Mutating a nanobody against a RelE toxin

The target was the addiction module toxin RelE from an unclassified Candidatus Omnitrophota bacterium, or possibly one domain of it. The site combined the N-terminal strand, around N3 to I6, with a helical surface bearing hydrophobic F11, L14, A29 and L32 and charged D33 and R36.

Target sequence: MYNLEISPSAFKYLEQLTKKHKNVADRIAYSLDRLRTEPLMGKKLMGELKGLRSLRVGDYRVIYCVVARKILIQVIKIGHRREIYT

Starting nanobody: QVQLQESGGGLVQAGESLRLSCAASGGDSGFPSMGWFRQAPGKEREFVASIEWFTGRTYAMDFVKGRFTISRDNSKNTLYLQMNSLKPEDTAVYYCAASRLWTSSFGEEDVDYWGQGTQVTVSS

Predicted structure:
Amino acid sequence: MYNLEISPSAFKYLEQLTKKHKNVADRIAYSLDRLRTEPLMGKKLMGELKGLRSLRVGDYRVIYCVVARKILIQVIKIGHRREIYT
Amino acid sequence: QVQLQESGGGLVQAGESLRLSCAASGGDSGFPSMGWFRQAPGKEREFVASIEWFTGRTYAMDFVKGRFTISRDNSKNTLYLQMNSLKPEDTAVYYCAASRLWTSSFGEEDVDYWGQGTQVTVSS
């Protein structure tokens, strides 16, 4: 099982989402929990984002990478699909 | 700068209760894992209990199960430890701890920020 490190900005986004759209935030939290046993579940990203992965949760995306040598997932960003790559 | 501020310690008689609080403030003060450690004189600091912020799942050592309850107040960004049925062996400095690591196993090496500690003294 992998440990999961959440960037401050991703944490803040998820915390604020919990206040505005609790059901969506809960789905994202559940999906993050799943990454700890299924780290490669998200789609590989290409180009400038090579080395990162994107996990889809409804209209939202979780951008993360897997640091296999540390058995660690680093969540870089959480955001709406229309805004996540800007 | 992230700061963790404990409160609620003190001197009590065996069998009594205390509630410890830890307020997180400054910087990016949200953490996916928070918990309590304690250190008795002459002993190593030991894990007491922790909580996963987003799921609310809690973990506690067997020596405190049934007596201590860890909880959180999301609106106040505050962590609590309710300590019931206190015993003299619970006498220690209690430290609030926070980690950016979301883990089911919260060890001392995983702690990113420590509070200054609050003294709990339980007299017989």

All structures and binding effects described here came from computation rather than experiment. Numbering runs sequentially along each chain, without an antibody scheme, and residues belong to the nanobody unless marked as the target's. Each mutant was built on and compared with the current lead, initially the starting nanobody.

S33Q+W102G lowered predicted binding sharply. S33 in CDR1 had made no steady contact, whereas W102 in CDR3 had packed against target L4, I6, A29 and L32 and formed a backbone hydrogen bond with that L4. The mutant could not be placed reliably on the target. Losing the large ring was the likelier cause, although the mutations were not separated.

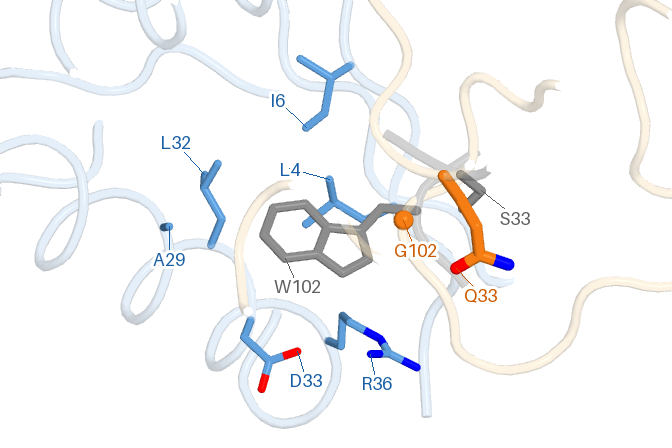
S33Q+W102G near target L4, I6, A29, L32, D33 and R36, with old side chains gray, new ones orange and target residues blue. Each close-up shows one of several predicted models, with close polar atoms joined by dashes; the discussion ignores those that don't recur across predictions.

For P32L, the model expected binding to rise. The CDR1 proline had touched target F11, and leucine reached both F11 and I6 of the target, plausibly filling the hydrophobic space between them. F54 also gained target A29, while D28 left target P8. This mutant became the current lead.

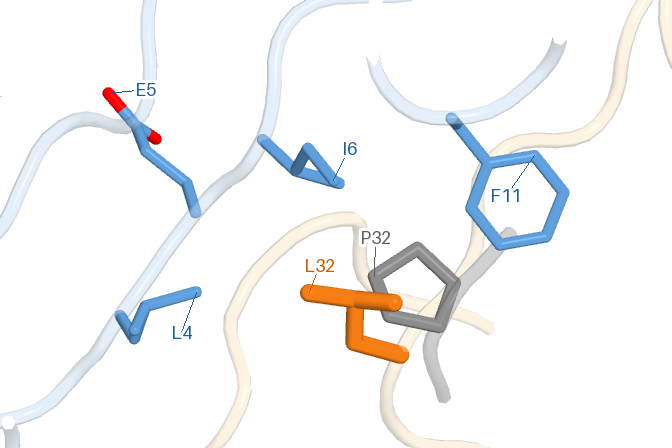
P32L beside target L4, E5, I6 and F11.

With F31L+L32I, binding was predicted to be poorer. Position 31 only grazed target F11 with either side chain. Isoleucine at 32 kept target I6 but traded target F11 for E5, a less natural partner for a hydrocarbon. Both mutations were dropped.

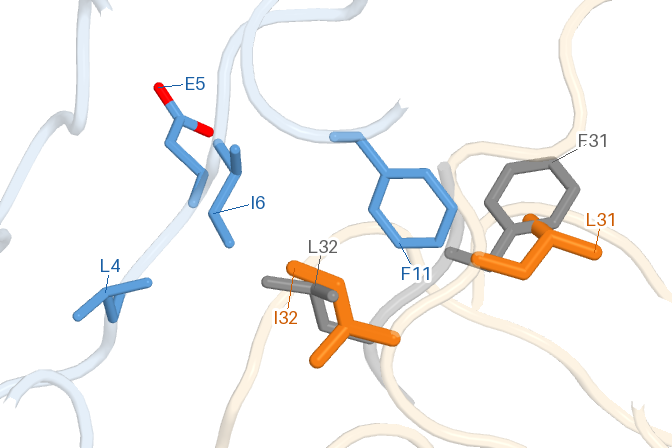
F31L+L32I with target L4, E5, I6 and F11.

The S104P mutant's modelled affinity sank far below the current lead's. The CDR3 serine had lightly touched target R36, whereas proline lay against target M1. F54 lost target A29 and L101 lost target N3, suggesting that the rigid ring disturbed the fit beyond its own position.

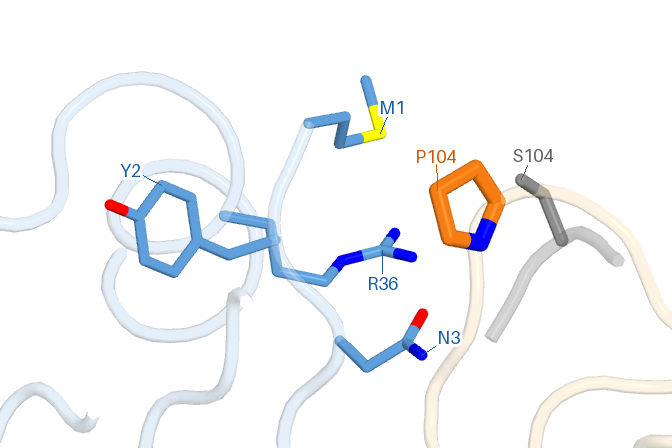
S104P near target M1, Y2, N3 and R36.

L32I by itself reduced predicted binding. This time isoleucine touched target L4 and F11 but not I6, and a new salt bridge from D28 to target K12 did not compensate. In neither isoleucine mutant did it span target I6 and F11, perhaps because it branches closer to the backbone than leucine.

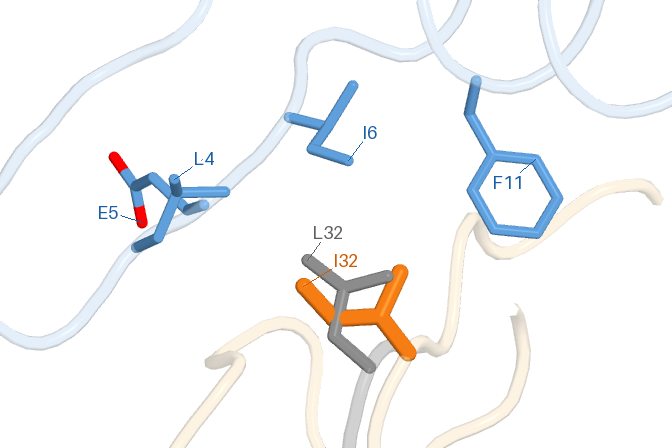
L32I beside target L4, E5, I6 and F11.

For G30D+T55K, binding was expected to hold about level. Aspartate in CDR1 pressed on target F11, which glycine had only brushed, and position 55 in CDR2 moved from target D33 to Y30. F54 exchanged target L14 for Y30 and D33, while D28 approached the like-charged target E15. Gains and losses may have cancelled, and the current lead stayed.

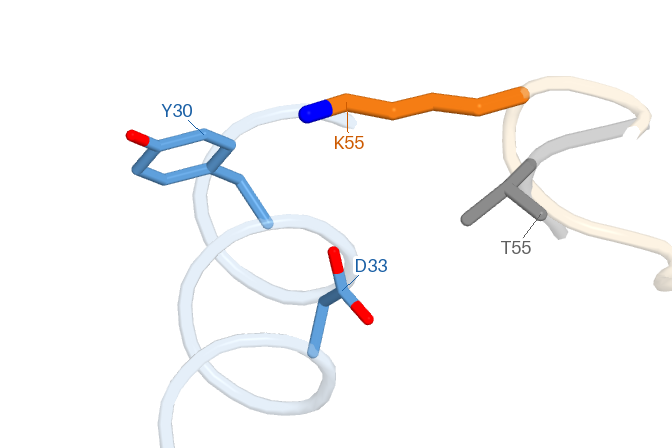
T55K with target Y30 and D33.

With T103K, the model pointed to weaker binding. The CDR3 threonine had hydrogen-bonded to target N3, but lysine merely rested against it, and L101 lost its contact there too. A short hydroxyl-bearing side chain apparently suited this asparagine better than a long, charged one.

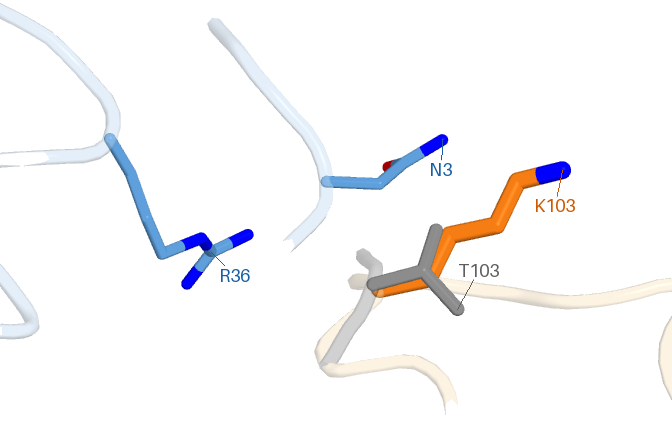
T103K near target N3 and R36.

The L32Y mutant's predicted affinity fell well below the current lead's. Where leucine had fitted against target I6 and F11, tyrosine left the model without a dependable binding arrangement. Its ring was probably too bulky for the space.

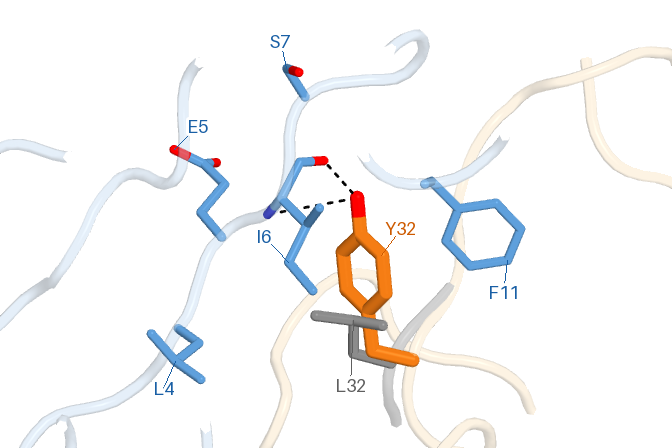
L32Y with target L4, E5, I6, S7 and F11.

W102Y caused a steep drop in computed binding. In the current lead, tryptophan lay against target L4, L32, D33 and R36 and retained its backbone hydrogen bond. With tyrosine, as in the earlier glycine mutant, no convincing complex emerged. The site seemed to need the broad double ring, not simply an aromatic residue.

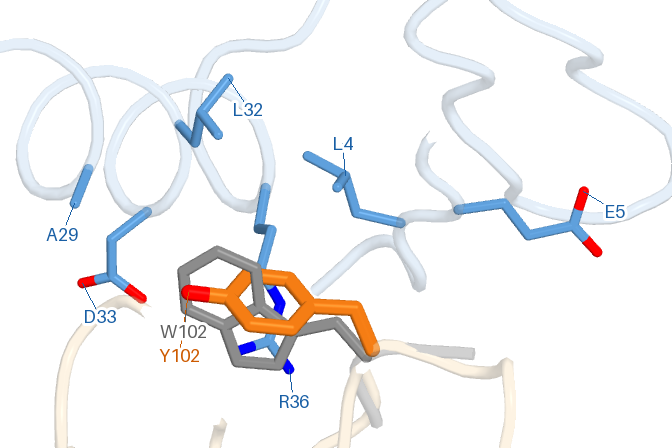
W102Y among target L4, E5, A29, L32, D33 and R36.

For E52D+R100I, the model expected binding to fall. Shortening the CDR2 acid removed its salt bridge with target R36 while leaving it near the negative target D33. Position 100 in CDR3 only skimmed target L4 and E5 before and after. T55 took over target A29 from F54, and L101 lost target N3. The missing bridge was a plausible cause, though not an isolated one.

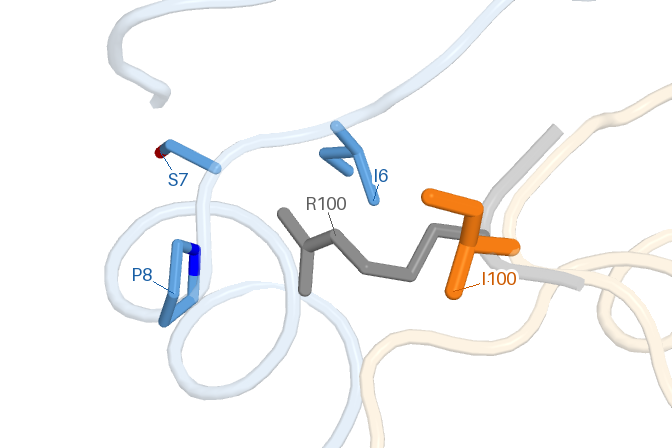
R100I near target I6, S7 and P8.

With F54L+R100E, predicted binding was much poorer. F54 in CDR2 had covered target F11, L14 and A29, while R100 had made only glancing contact, and the mutant had no trustworthy placement. Leucine may have underfilled the hydrophobic patch, or glutamate may have been repelled by target E5.

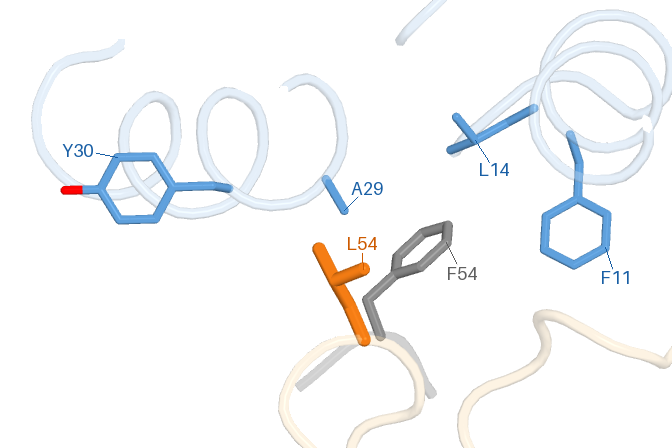
F54L laid onto the earlier design's pose, with target F11, L14, A29 and Y30.

The T55S mutant's modelled affinity rose above the current lead's. Threonine had packed against target D33, and serine, one methyl group smaller, hardly touched it. Relief of crowding beside the charged group was a possible reason, despite D28 moving near the like-charged target E15. T55S was carried forward.

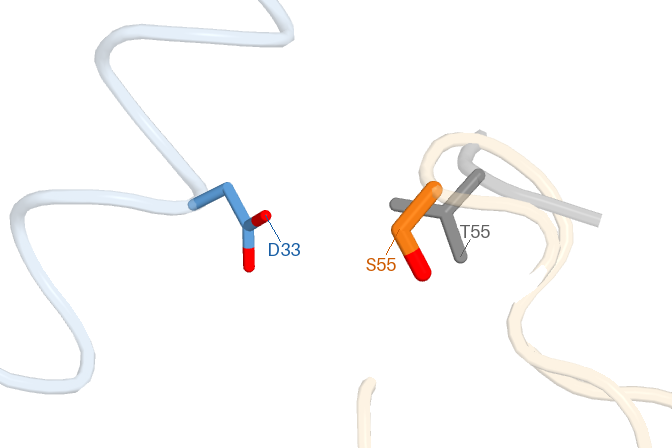
T55S beside target D33.

R57K cut predicted binding severely. Lysine kept this CDR2 position's salt bridge with target D33 and was no longer close to the positive target R36. F54 lost target A29, and D28 moved away from target E15. These changes did not explain so large a fall, but charge alone was evidently not enough.

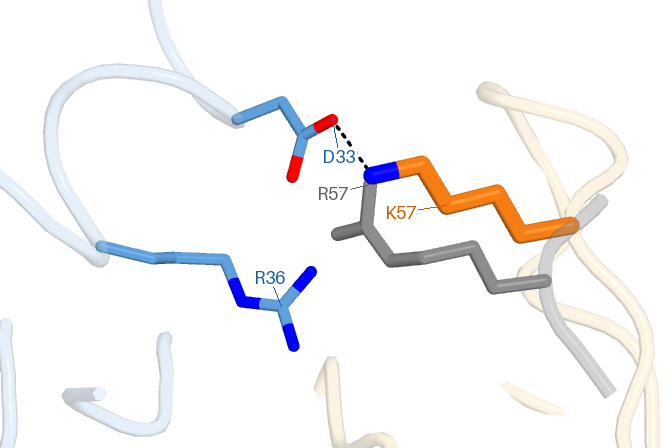
R57K with target D33 and R36.

For S29W, the model expected little change in binding. Neither side chain at this CDR1 position made steady contact with the target. D28 swapped its proximity to target E15 for a salt bridge with target K12, without clear benefit, so the current lead was kept.

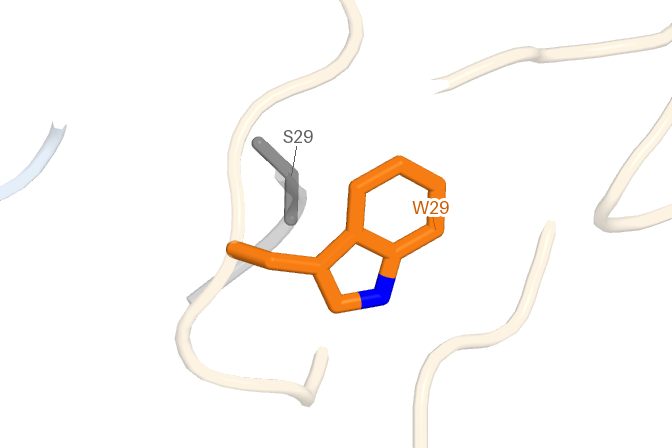
S29W with the old binder laid onto the new pose and no target residue close enough to draw.

With F31L alone, binding was predicted to be better. Phenylalanine had grazed target F11, leucine made no steady contact, and L101 lost target N3, so the contacts did not account for the gain. F31L joined the current lead. Its earlier pairing with L32I, on a different background, had concealed any benefit.

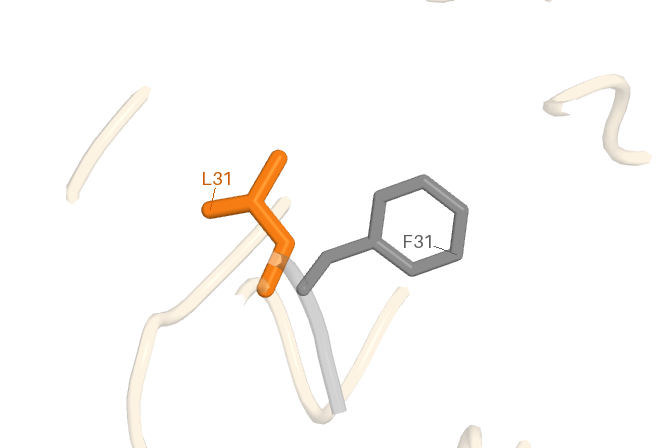
F31L, with no target residue close enough to draw.

The G30T+D110Y mutant's computed affinity climbed above the current lead's. Glycine had only brushed target I6 and F11, whereas threonine packed on both and hydrogen-bonded to the backbone of that I6. In CDR3, position 110 went from no steady contact to a light touch on target N3, and S104 gained a hydrogen bond to target R36. Threonine's mix of methyl and hydroxyl offered the clearer explanation, but neither mutation was tested alone. Both were kept.

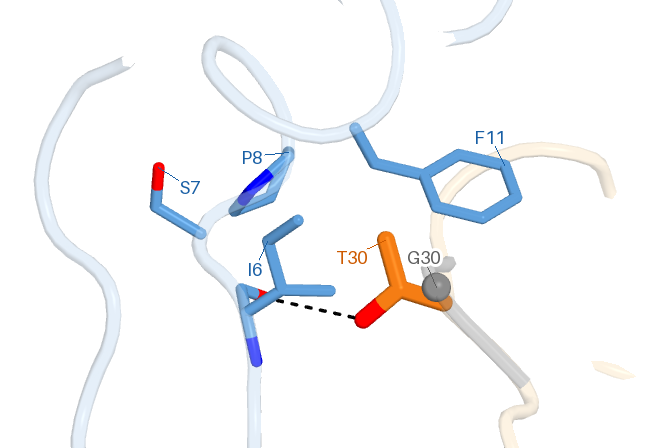
G30T beside target I6, S7, P8 and F11.

E52D+S104A weakened predicted binding greatly. E52 had formed a salt bridge with target R36, and S104 a hydrogen bond. Aspartate and alanine scarcely reached that arginine, with alanine also grazing target M1. Losing both polar links probably caused the drop, though their shares were unknown.

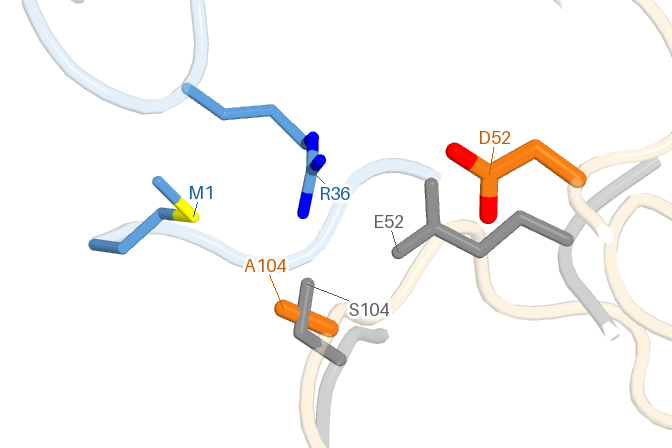
E52D+S104A near target M1 and R36.

For T103F, the model expected binding to fall a long way. Like lysine, phenylalanine lay against target N3 without threonine's hydrogen bond. The S104 bond to target R36 and the F54 contact with target A29 also disappeared, while T30 gained target P8. The ring may have displaced its neighbours as well as removing a polar link.

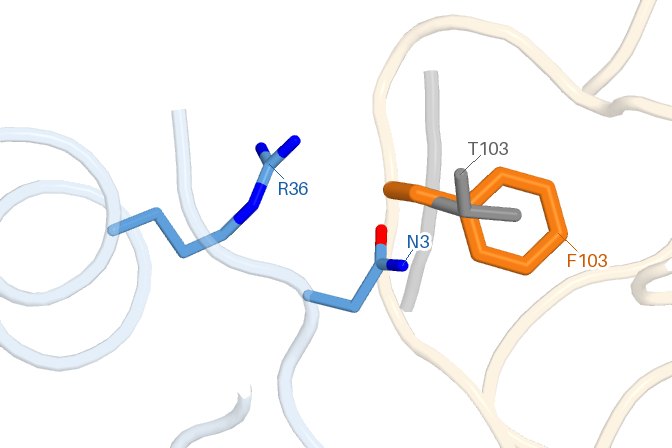
T103F with target N3 and R36.

The best design was therefore the lead carrying G30T+F31L+P32L+T55S+D110Y. It had a confidently modelled interface and was predicted to bind far better than the starting nanobody.

Final nanobody: QVQLQESGGGLVQAGESLRLSCAASGGDSTLLSMGWFRQAPGKEREFVASIEWFSGRTYAMDFVKGRFTISRDNSKNTLYLQMNSLKPEDTAVYYCAASRLWTSSFGEEYVDYWGQGTQVTVSS

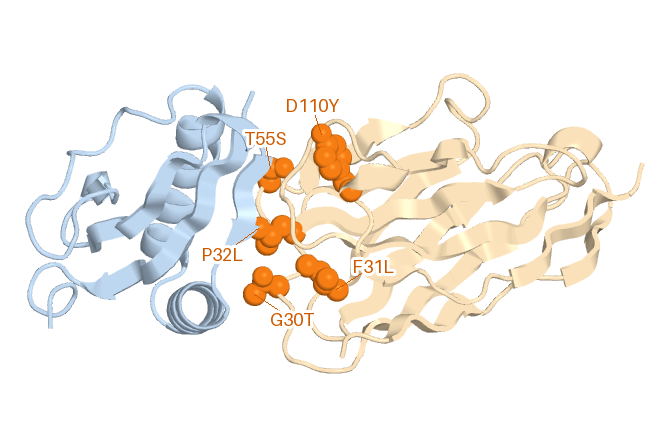
The whole final complex, with the target pale blue, the nanobody pale orange and side chains that differ from the start as orange spheres.

Against this target, the predictions favored closely fitted hydrophobic side chains: tryptophan at 102 against target L4 and L32, leucine at 32 across target I6 and F11, and aromatic W53 and F54 on target F11, with F54 extending to target L14 and A29. Around them, they favored small hydroxyl residues, with T30 bonding to the target I6 backbone, T103 to target N3 and S104 to target R36. The charged pairs were E52 with target R36 and R57 with target D33. Serine at 55 and leucine at 31 were also preferred, despite little or no contact. The changes to avoid were smaller residues at 102, isoleucine or tyrosine at 32, large side chains at 103, proline at 104, lysine at 57 and, on evidence from paired mutations only, a shorter acid at 52 or leucine at 54.